# Mutating an antibody Fv against an AlpA family phage regulatory protein

The target, an AlpA family phage regulatory protein from Rhodobacterales: MPEHYLADVQPAARYGVHRSTPWRWTKTDPTFPQPIILSPGCTRWKLSDIEAWEEQKAAPVGRETALRSSR

The starting Fv: VH: EVQLQQSGAELVKPGASVKLSCTASGFTVRHYVMHWVKQRPEQGLEWIGRIYLPRDQTKYDPKFQGKATITADTSSNSAYLQLSSLTSEDTAVYYCSRMIPPLGLDYWGQGTLVTVSA VL: DIQMTQSPSSLSASLGGKVTITCKASQDLENDVAWYQHKPGKGPRLLIHYASTLQPGIPSRFSGSGSGRDYSFSISNLEPEDIATYYCLQIYDDLTFGGGTKLEIK

Predicted structure:
Amino acid sequence: MPEHYLADVQPAARYGVHRSTPWRWTKTDPTFPQPIILSPGCTRWKLSDIEAWEEQKAAPVGRETALRSSR
Amino acid sequence: EVQLQQSGAELVKPGASVKLSCTASGFTVRHYVMHWVKQRPEQGLEWIGRIYLPRDQTKYDPKFQGKATITADTSSNSAYLQLSSLTSEDTAVYYCSRMIPPLGLDYWGQGTLVTVSA
Amino acid sequence: DIQMTQSPSSLSASLGGKVTITCKASQDLENDVAWYQHKPGKGPRLLIHYASTLQPGIPSRFSGSGSGRDYSFSISNLEPEDIATYYCLQIYDDLTFGGGTKLEIK
């Protein structure tokens, strides 16, 4: 399966936050995935890392819906 | 169902130490940043500090450096708050909670009363 | 450290009325502010996150607004169950609670 790379506006829209917020989370939230540098000036999040992060927040029993319900 | 169950009330003497527990059900502690919060009688809420177990990352409000020690344990699915060199200023209700950005502290324990009395 | 100045420290209001509580931050928080209700004997309850987003199950008479350094929280159509202490919390970097607002209904 091909990997999808997200610019900052995409995780920001996904969570309903300012575009600077995902960058701040990489420094302030140790659980949030680090982006990767694809080339100079092109730093992106792997969609698979974002989905894994969300899955960790959803416990198998008593599933967490906080991130999904923010819509 | 997500729950945070805290240990029972403590009555302790000045100068002693106490260790409070916070056990999670419905989620795994190692997947969240866990926080502790203090409320003295008739006063507001104060952040004490946080822990992220997988990276052994703790951080404390400067007011609690040297006073508070936060630990966590995957096998018991629990977080702990140890308070040392207790004084009357430490008499308070102590809460644990978990962090989920962008929500904040979404689930809280019921609180543990610590009373420091000679 | 980020400071949060919450006003007023106490309020008294009539049933069916409206109250507004404010929090001023020492810096831009980019809307990373949450509002909590706290009643004795229980843990705080999250009402609003990201300045204005209402938590599921919270009545729509609760609302939040603001940006930058200035944030507001309102309760309309006050009911007896609204007697509580209310707190703002910044989660931009570490955590700082406002001083709290004790609400009484006469």

Residues are numbered sequentially along each chain, not by an antibody scheme. None of these antibodies was made or assayed; every structure and outcome was computed.

## The site

Heavy Pro101 and Pro102, in CDR-H3, lay on a largely hydrophobic patch formed by target Val17, Trp25, Asp29 and Trp53. Heavy His31 and Tyr32 met the target helix carrying Gln56 and Lys57, while heavy Val33, Arg50 and Tyr52 gathered around target Thr28, Pro30 and Thr31. Light Glu30 and Asp32 formed salt bridges with target Arg24, which also rested against light Tyr92. Light Tyr50 reached target Val17 and His18.

Each round mutated the best design so far, called the parent, and was compared with it.

## Round 1: heavy Tyr32→Asp and light Asp32→Phe

With heavy Tyr32→Asp and light Asp32→Phe, computed binding went down sharply. The tyrosine had leaned on target Lys57 and hydrogen-bonded to its backbone, and the light aspartate had paired with target Arg24. The variant could not be placed reliably on the target. Losing either the ring or the salt bridge could have been responsible.

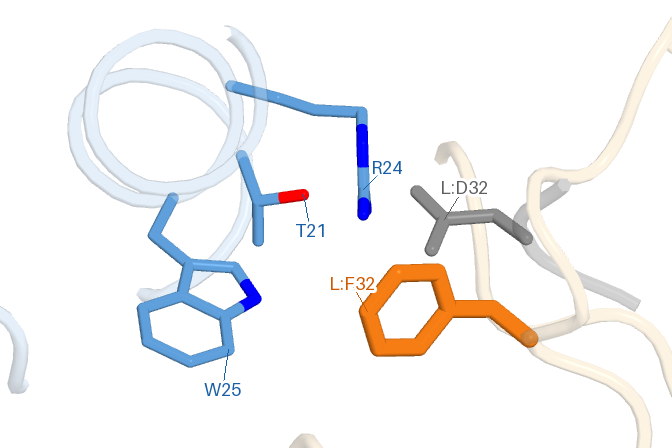
Light Asp32→Phe beside target Thr21, Arg24 and Trp25, with the old side chain gray, the new one orange and target residues blue. The close-ups each come from a single predicted structure, whose polar contacts are dashed; some don't hold up in repeat predictions, and the text doesn't count them.

## Round 2: light Glu30→Ala

Light Glu30→Ala left computed binding about level, and the parent was kept. Glutamate had made a hydrogen bond to target Ser20 and a salt bridge to Arg24, whereas alanine only grazed the arginine. Those polar contacts apparently added little, perhaps because water competed for them and light Asp32 already offered a countercharge.

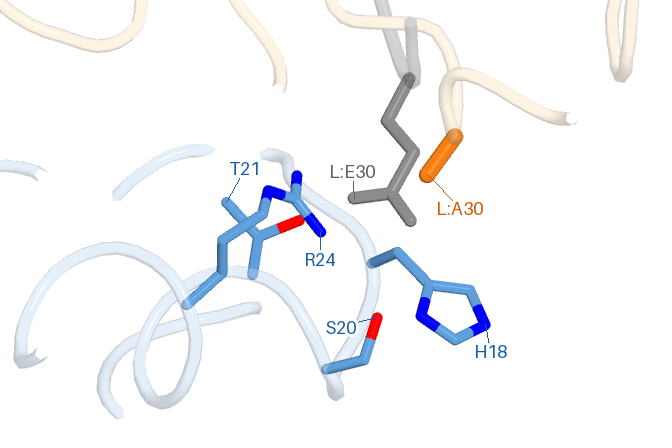
Light Glu30→Ala near target His18, Ser20, Thr21 and Arg24.

## Round 3: heavy Tyr52→Met and light Tyr92→Phe

The pair heavy Tyr52→Met and light Tyr92→Phe came out far behind in the prediction. Heavy Tyr52 had covered target Pro30 and Thr31, and light Tyr92 had lain against target Arg24. Aromatic rings stack well on proline, so flexible methionine may have been a poor substitute. With no trustworthy pose, however, the lost light-chain hydroxyl could not be ruled out.

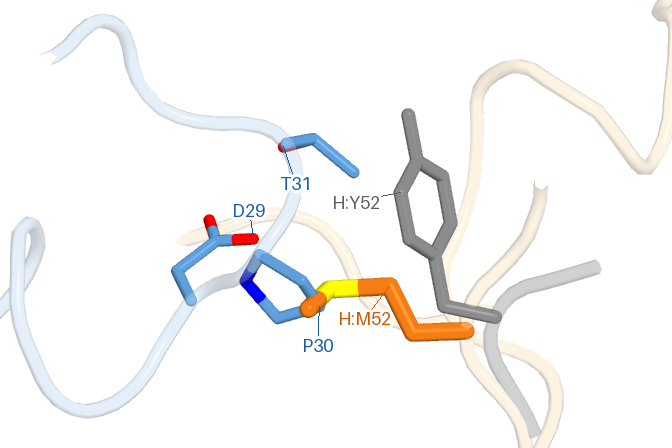
Heavy Tyr52→Met near target Asp29, Pro30 and Thr31, with the variant laid onto the parent's pose.

## Round 4: heavy Gln57→Asn and heavy Pro101→Ile

After heavy Gln57→Asn and Pro101→Ile, the modelled interface improved, and both mutations entered the parent. Heavy residue 57 only brushed target Pro30 in either form. Isoleucine kept the proline's contacts with target Trp25, Asp29 and Trp53 and also reached target Phe32. Its branched hydrocarbon probably filled this aromatic patch better, although this round alone could not separate the two mutations.

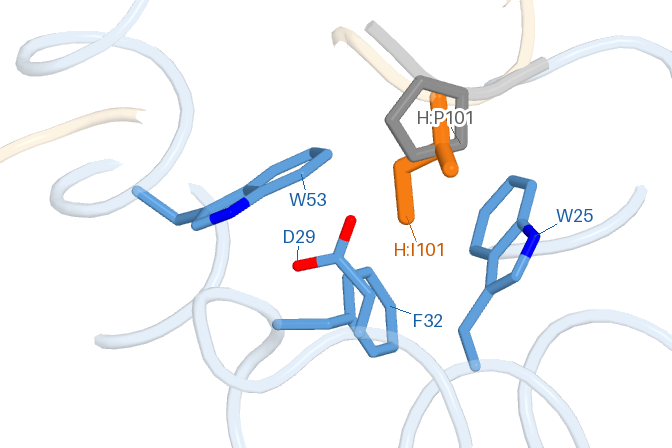
Heavy Pro101→Ile among target Trp25, Asp29, Phe32 and Trp53.

## Round 5: light Tyr92→Arg

Light Tyr92→Arg made the modelled interaction weaker. In the parent, the tyrosine lay against target Arg24 and hydrogen-bonded to it through its own backbone. Arginine stayed in contact but lost that bond, brought two positive charges close together and shifted the pose. Repulsion may have added to the cost of removing the ring.

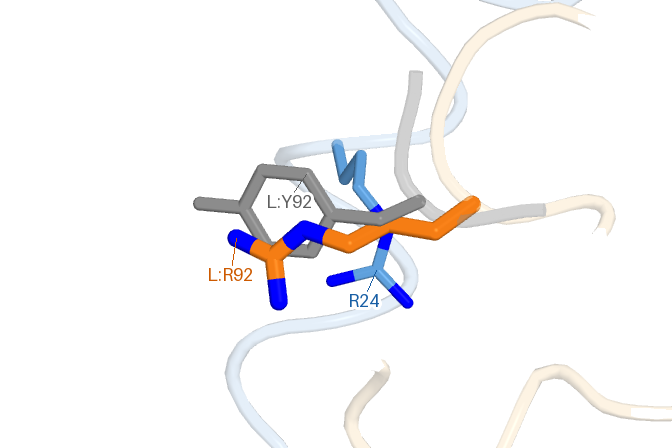
Light Tyr92→Arg next to target Arg24.

## Round 6: heavy Ile101→Pro

With the reversion heavy Ile101→Pro, computed binding went down. Proline still touched target Trp25 and Asp29, but not Phe32 or Trp53. Because heavy Asn57 stayed in place, this comparison isolated position 101: isoleucine itself was beneficial, most likely through its longer reach among the aromatic rings.

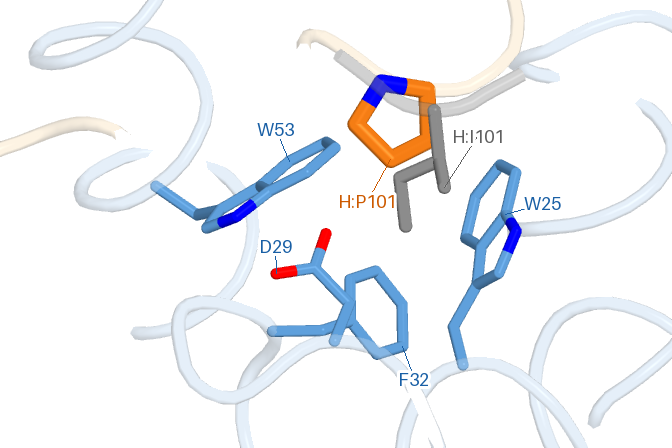
Heavy Ile101→Pro with target Trp25, Asp29, Phe32 and Trp53.

## Round 7: heavy Arg50→Ile and heavy Ile100→Tyr

When heavy Arg50→Ile was combined with heavy Ile100→Tyr, the modelled interface deteriorated greatly. Arg50 had rested on target Pro30 in this parent, and its replacement found no lasting contact. Ile100 had skimmed target Lys57, Ala66 and Leu67, whereas tyrosine pressed against Trp53 and Lys57. The pose moved, and heavy Ile101 lost target Phe32. The bulky ring may have displaced its neighbour, or removing the arginine may have let the Fv slip.

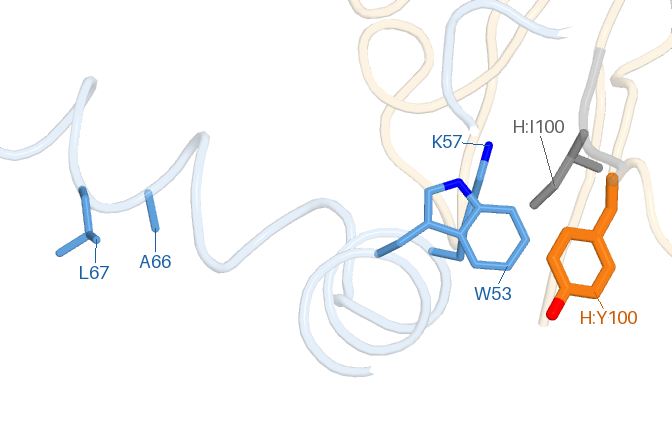
Heavy Ile100→Tyr near target Trp53, Lys57, Ala66 and Leu67.

## Round 8: heavy Arg98→Asp and light Pro56→Tyr

Heavy Arg98→Asp with light Pro56→Tyr sent computed binding steeply down. Neither original residue had touched the target consistently, and the variant had no dependable pose, so contacts did not explain the result. An arginine at the base of CDR-H3 often supports the loop, which the charge reversal may have disturbed.

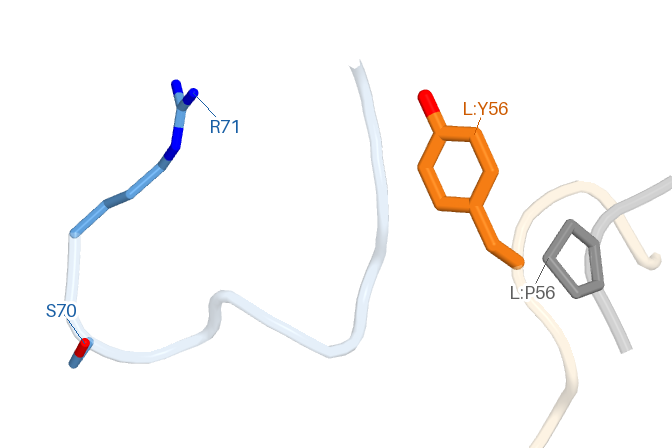
Light Pro56→Tyr with target Ser70 and Arg71.

## Round 9: heavy His31→Asn and heavy Ile101→Leu

Heavy His31→Asn and Ile101→Leu roughly tied with the parent in the prediction and were not carried forward. Asparagine preserved the histidine's contacts with target Gln56 and Lys57 and added a hydrogen bond to the Gln56 backbone. Leucine held target Trp25, Asp29 and Trp53 but missed Phe32. A gain and a loss may have cancelled, or both changes may have been nearly neutral.

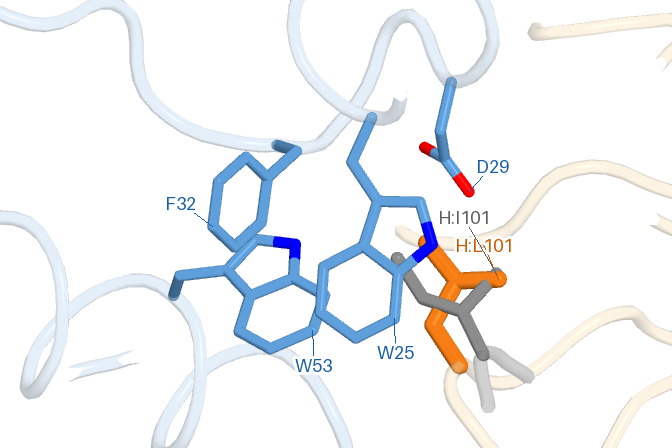
Heavy Ile101→Leu among target Trp25, Asp29, Phe32 and Trp53.

## Round 10: light Glu30→Asn and light Tyr92→Asp

On introducing light Glu30→Asn and Tyr92→Asp, the modelled interaction got much weaker. Asn30 touched target Arg24 but lacked the glutamate's salt bridge and its hydrogen bond to target Ser20. Asp92 gained a salt bridge with Arg24 while losing the backbone hydrogen bond. Since alanine had been tolerated at light position 30, losing the tyrosine was the likelier cause.

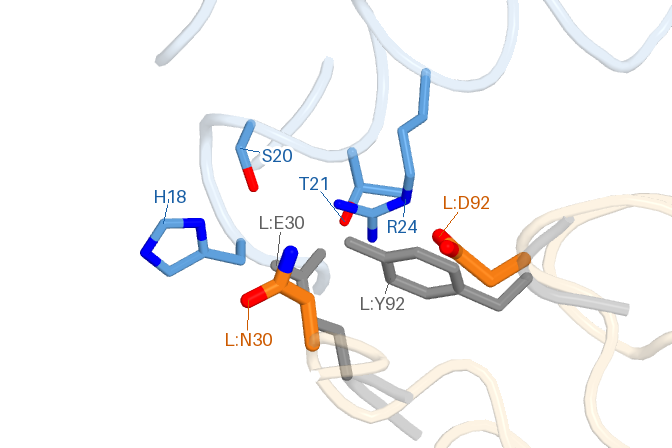
Light Glu30→Asn and Tyr92→Asp near target His18, Ser20, Thr21 and Arg24.

## Round 11: heavy Asp106→Tyr and light His49→Asp

The variant carrying heavy Asp106→Tyr and light His49→Asp fell far behind in the prediction. Neither the CDR-H3 aspartate nor the framework histidine had made a stable target contact, and the new pose was too uncertain to interpret. Such positions usually lie near the junction of the two variable domains, so an indirect effect on loop support was plausible.

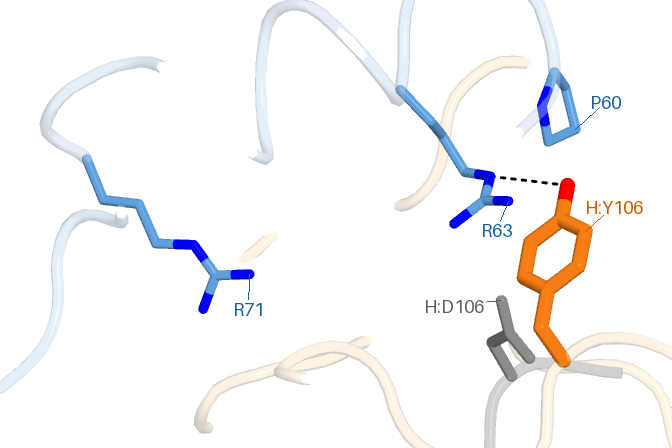
Heavy Asp106→Tyr with target Pro60, Arg63 and Arg71.

## Round 12: heavy Tyr32→Phe

With heavy Tyr32→Phe, computed binding went up, and the variant became the parent. The ring stayed against target Lys57, while the hydrogen bond to that residue's backbone disappeared. A hydroxyl must shed water to bond at an interface, and this one may not have repaid that cost. The useful part seemed to be the ring, a good partner for lysine's hydrocarbon stem.

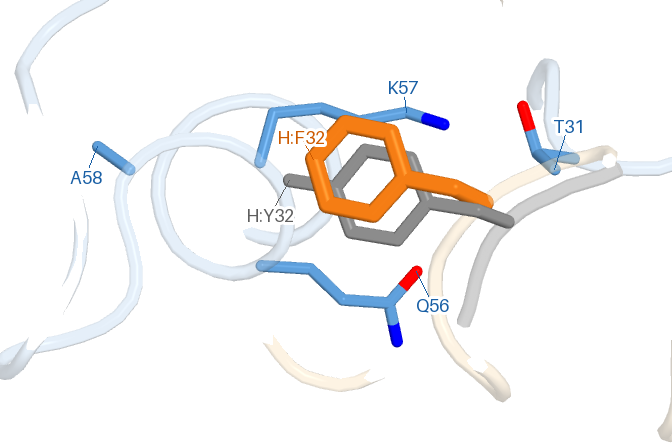
Heavy Tyr32→Phe beside target Thr31, Gln56, Lys57 and Ala58.

## Round 13: light Tyr92→Asp

Light Tyr92→Asp, on its own, made the modelled interface deteriorate severely. Aspartate again touched target Arg24 and formed a salt bridge, without the tyrosine's backbone hydrogen bond. Both a positive and a negative replacement had now lost ground, suggesting that a broad ring against the arginine, along with that backbone bond, mattered more than complementary charge.

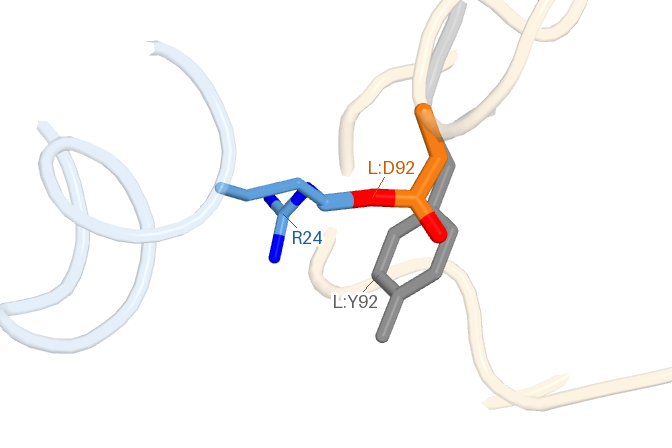
Light Tyr92→Asp next to target Arg24.

## Round 14: heavy Ile100→Leu and light Tyr50→Gln

Together, heavy Ile100→Leu and light Tyr50→Gln came out ahead in the prediction, and both joined the parent. Leucine lay against target Lys57, as isoleucine had. Glutamine kept the contact with target Val17 but gave up the tyrosine's hydrogen bond to the His18 backbone, while light Glu30 newly settled against target His18. A slimmer side chain may have eased the fit there, but neither mutation could be credited separately.

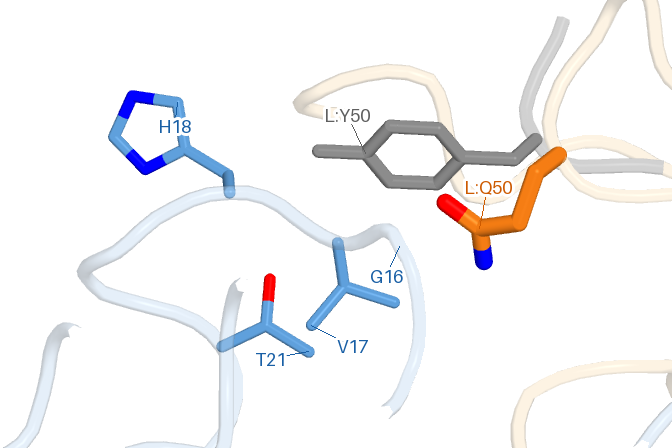
Light Tyr50→Gln near target Gly16, Val17, His18 and Thr21.

## Round 15: heavy Leu100→Ala and light Tyr92→Lys

Heavy Leu100→Ala plus light Tyr92→Lys weakened the modelled interaction. The short alanine no longer held target Lys57. The new lysine remained against target Arg24 but lacked the backbone hydrogen bond, as arginine and aspartate had at this position. Both mutations removed packing surface, and either could have caused the decline.

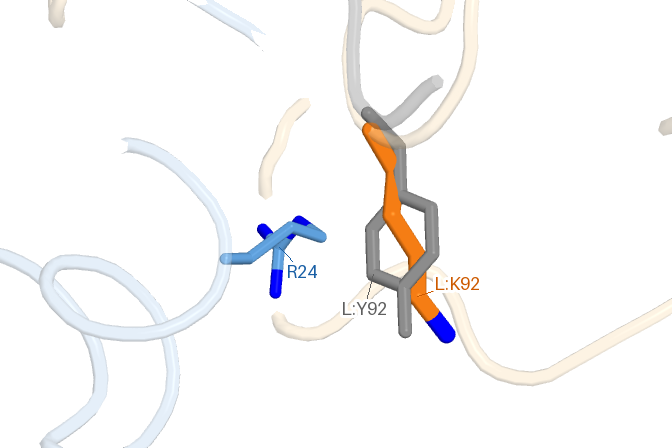
Light Tyr92→Lys beside target Arg24.

## Round 16: heavy Gly26→Met and heavy His31→Asp

Following heavy Gly26→Met and His31→Asp, computed binding dropped. Glycine had grazed target Ala59 and Pro60, and methionine added only a glancing touch on Val61. Aspartate retained the histidine's contacts with target Gln56 and Lys57 and gained a hydrogen bond to Gln56. These contacts did not account for the loss; possible causes were partly burying a charge or removing a glycine that the loop needed.

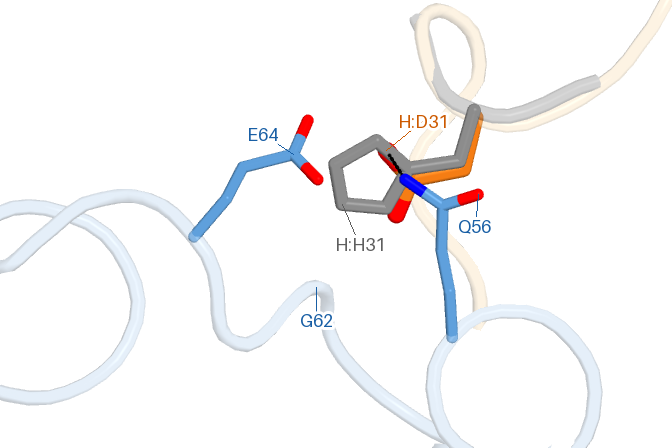
Heavy His31→Asp near target Gln56, Gly62 and Glu64, with the parent laid onto the new pose.

## Round 17: heavy His31→Pro and heavy Ile101→Pro

With heavy His31→Pro and Ile101→Pro, the modelled interaction became far weaker. Pro31 lost the histidine's hold on target Gln56 and Lys57. Pro101 left target Trp25, Phe32 and Trp53, sitting instead on Asp29 and Thr31 and bonding through its backbone to Lys57.

In the shifted pose, heavy Phe32 lost target Lys57, and heavy Pro102 lost target Val17 and Trp25. New hydrogen bonds from heavy Arg55 to the target backbone at Pro30 and Phe32, and a contact between light Asp93 and target Thr28, evidently did not compensate. The rigid prolines may have reshaped both loops.

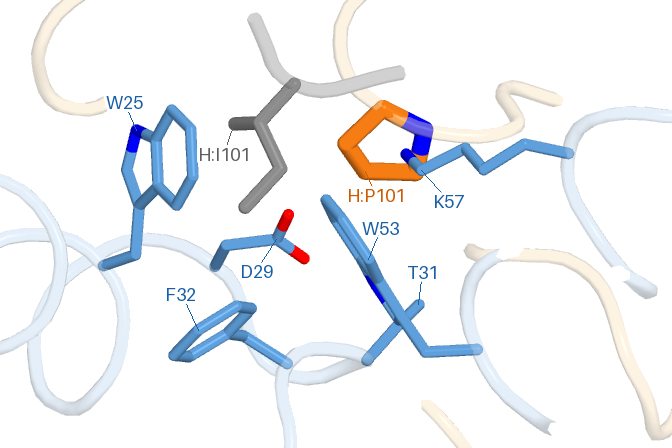
Heavy Ile101→Pro with target Trp25, Asp29, Thr31, Phe32, Trp53 and Lys57.

## The resulting design

The best design was the parent established in round 14, far ahead of the starting Fv in the prediction. It carried heavy Tyr32→Phe, Gln57→Asn, Ile100→Leu and Pro101→Ile, plus light Tyr50→Gln, and its interface was modelled with confidence.

Its sequence: VH: EVQLQQSGAELVKPGASVKLSCTASGFTVRHFVMHWVKQRPEQGLEWIGRIYLPRDNTKYDPKFQGKATITADTSSNSAYLQLSSLTSEDTAVYYCSRMLIPLGLDYWGQGTLVTVSA VL: DIQMTQSPSSLSASLGGKVTITCKASQDLENDVAWYQHKPGKGPRLLIHQASTLQPGIPSRFSGSGSGRDYSFSISNLEPEDIATYYCLQIYDDLTFGGGTKLEIK

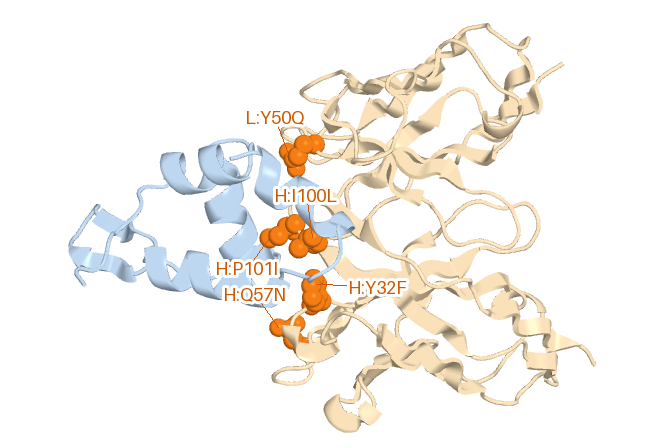
The whole final complex, with the target pale blue, the binder pale orange and side chains that differ from the start as orange spheres.

## What this target wants from a binder

The predictions favored a branched hydrophobic residue at heavy position 101, facing target Trp25, Phe32 and Trp53. Isoleucine beat proline, and leucine was tolerated in a paired change. On either side, heavy Pro102 covered target Val17 and Trp25, and heavy Leu100 met target Lys57. A medium aliphatic side chain seemed to suit position 100, although it was never varied alone.

Around this core, the predictions favored aromatic rings: heavy Phe32, in preference to tyrosine, on target Lys57; light Tyr92 on target Arg24; and, less certainly, heavy Tyr52 on target Pro30, which heavy Val33 and Asn57 also touched. The best design kept light Asp32 paired with target Arg24 and heavy His31 against target Gln56. Light Glu30 could be shortened with little predicted effect, and light position 50 did not need a ring.

The clearest things to avoid were a charge of either sign at light position 92 and proline at heavy position 101. Paired changes involving heavy Arg98 or Asp106, at the base of CDR-H3, were also strongly disfavored. Overall, computed binding tended to follow well-fitted packing more than added hydrogen bonds or salt bridges.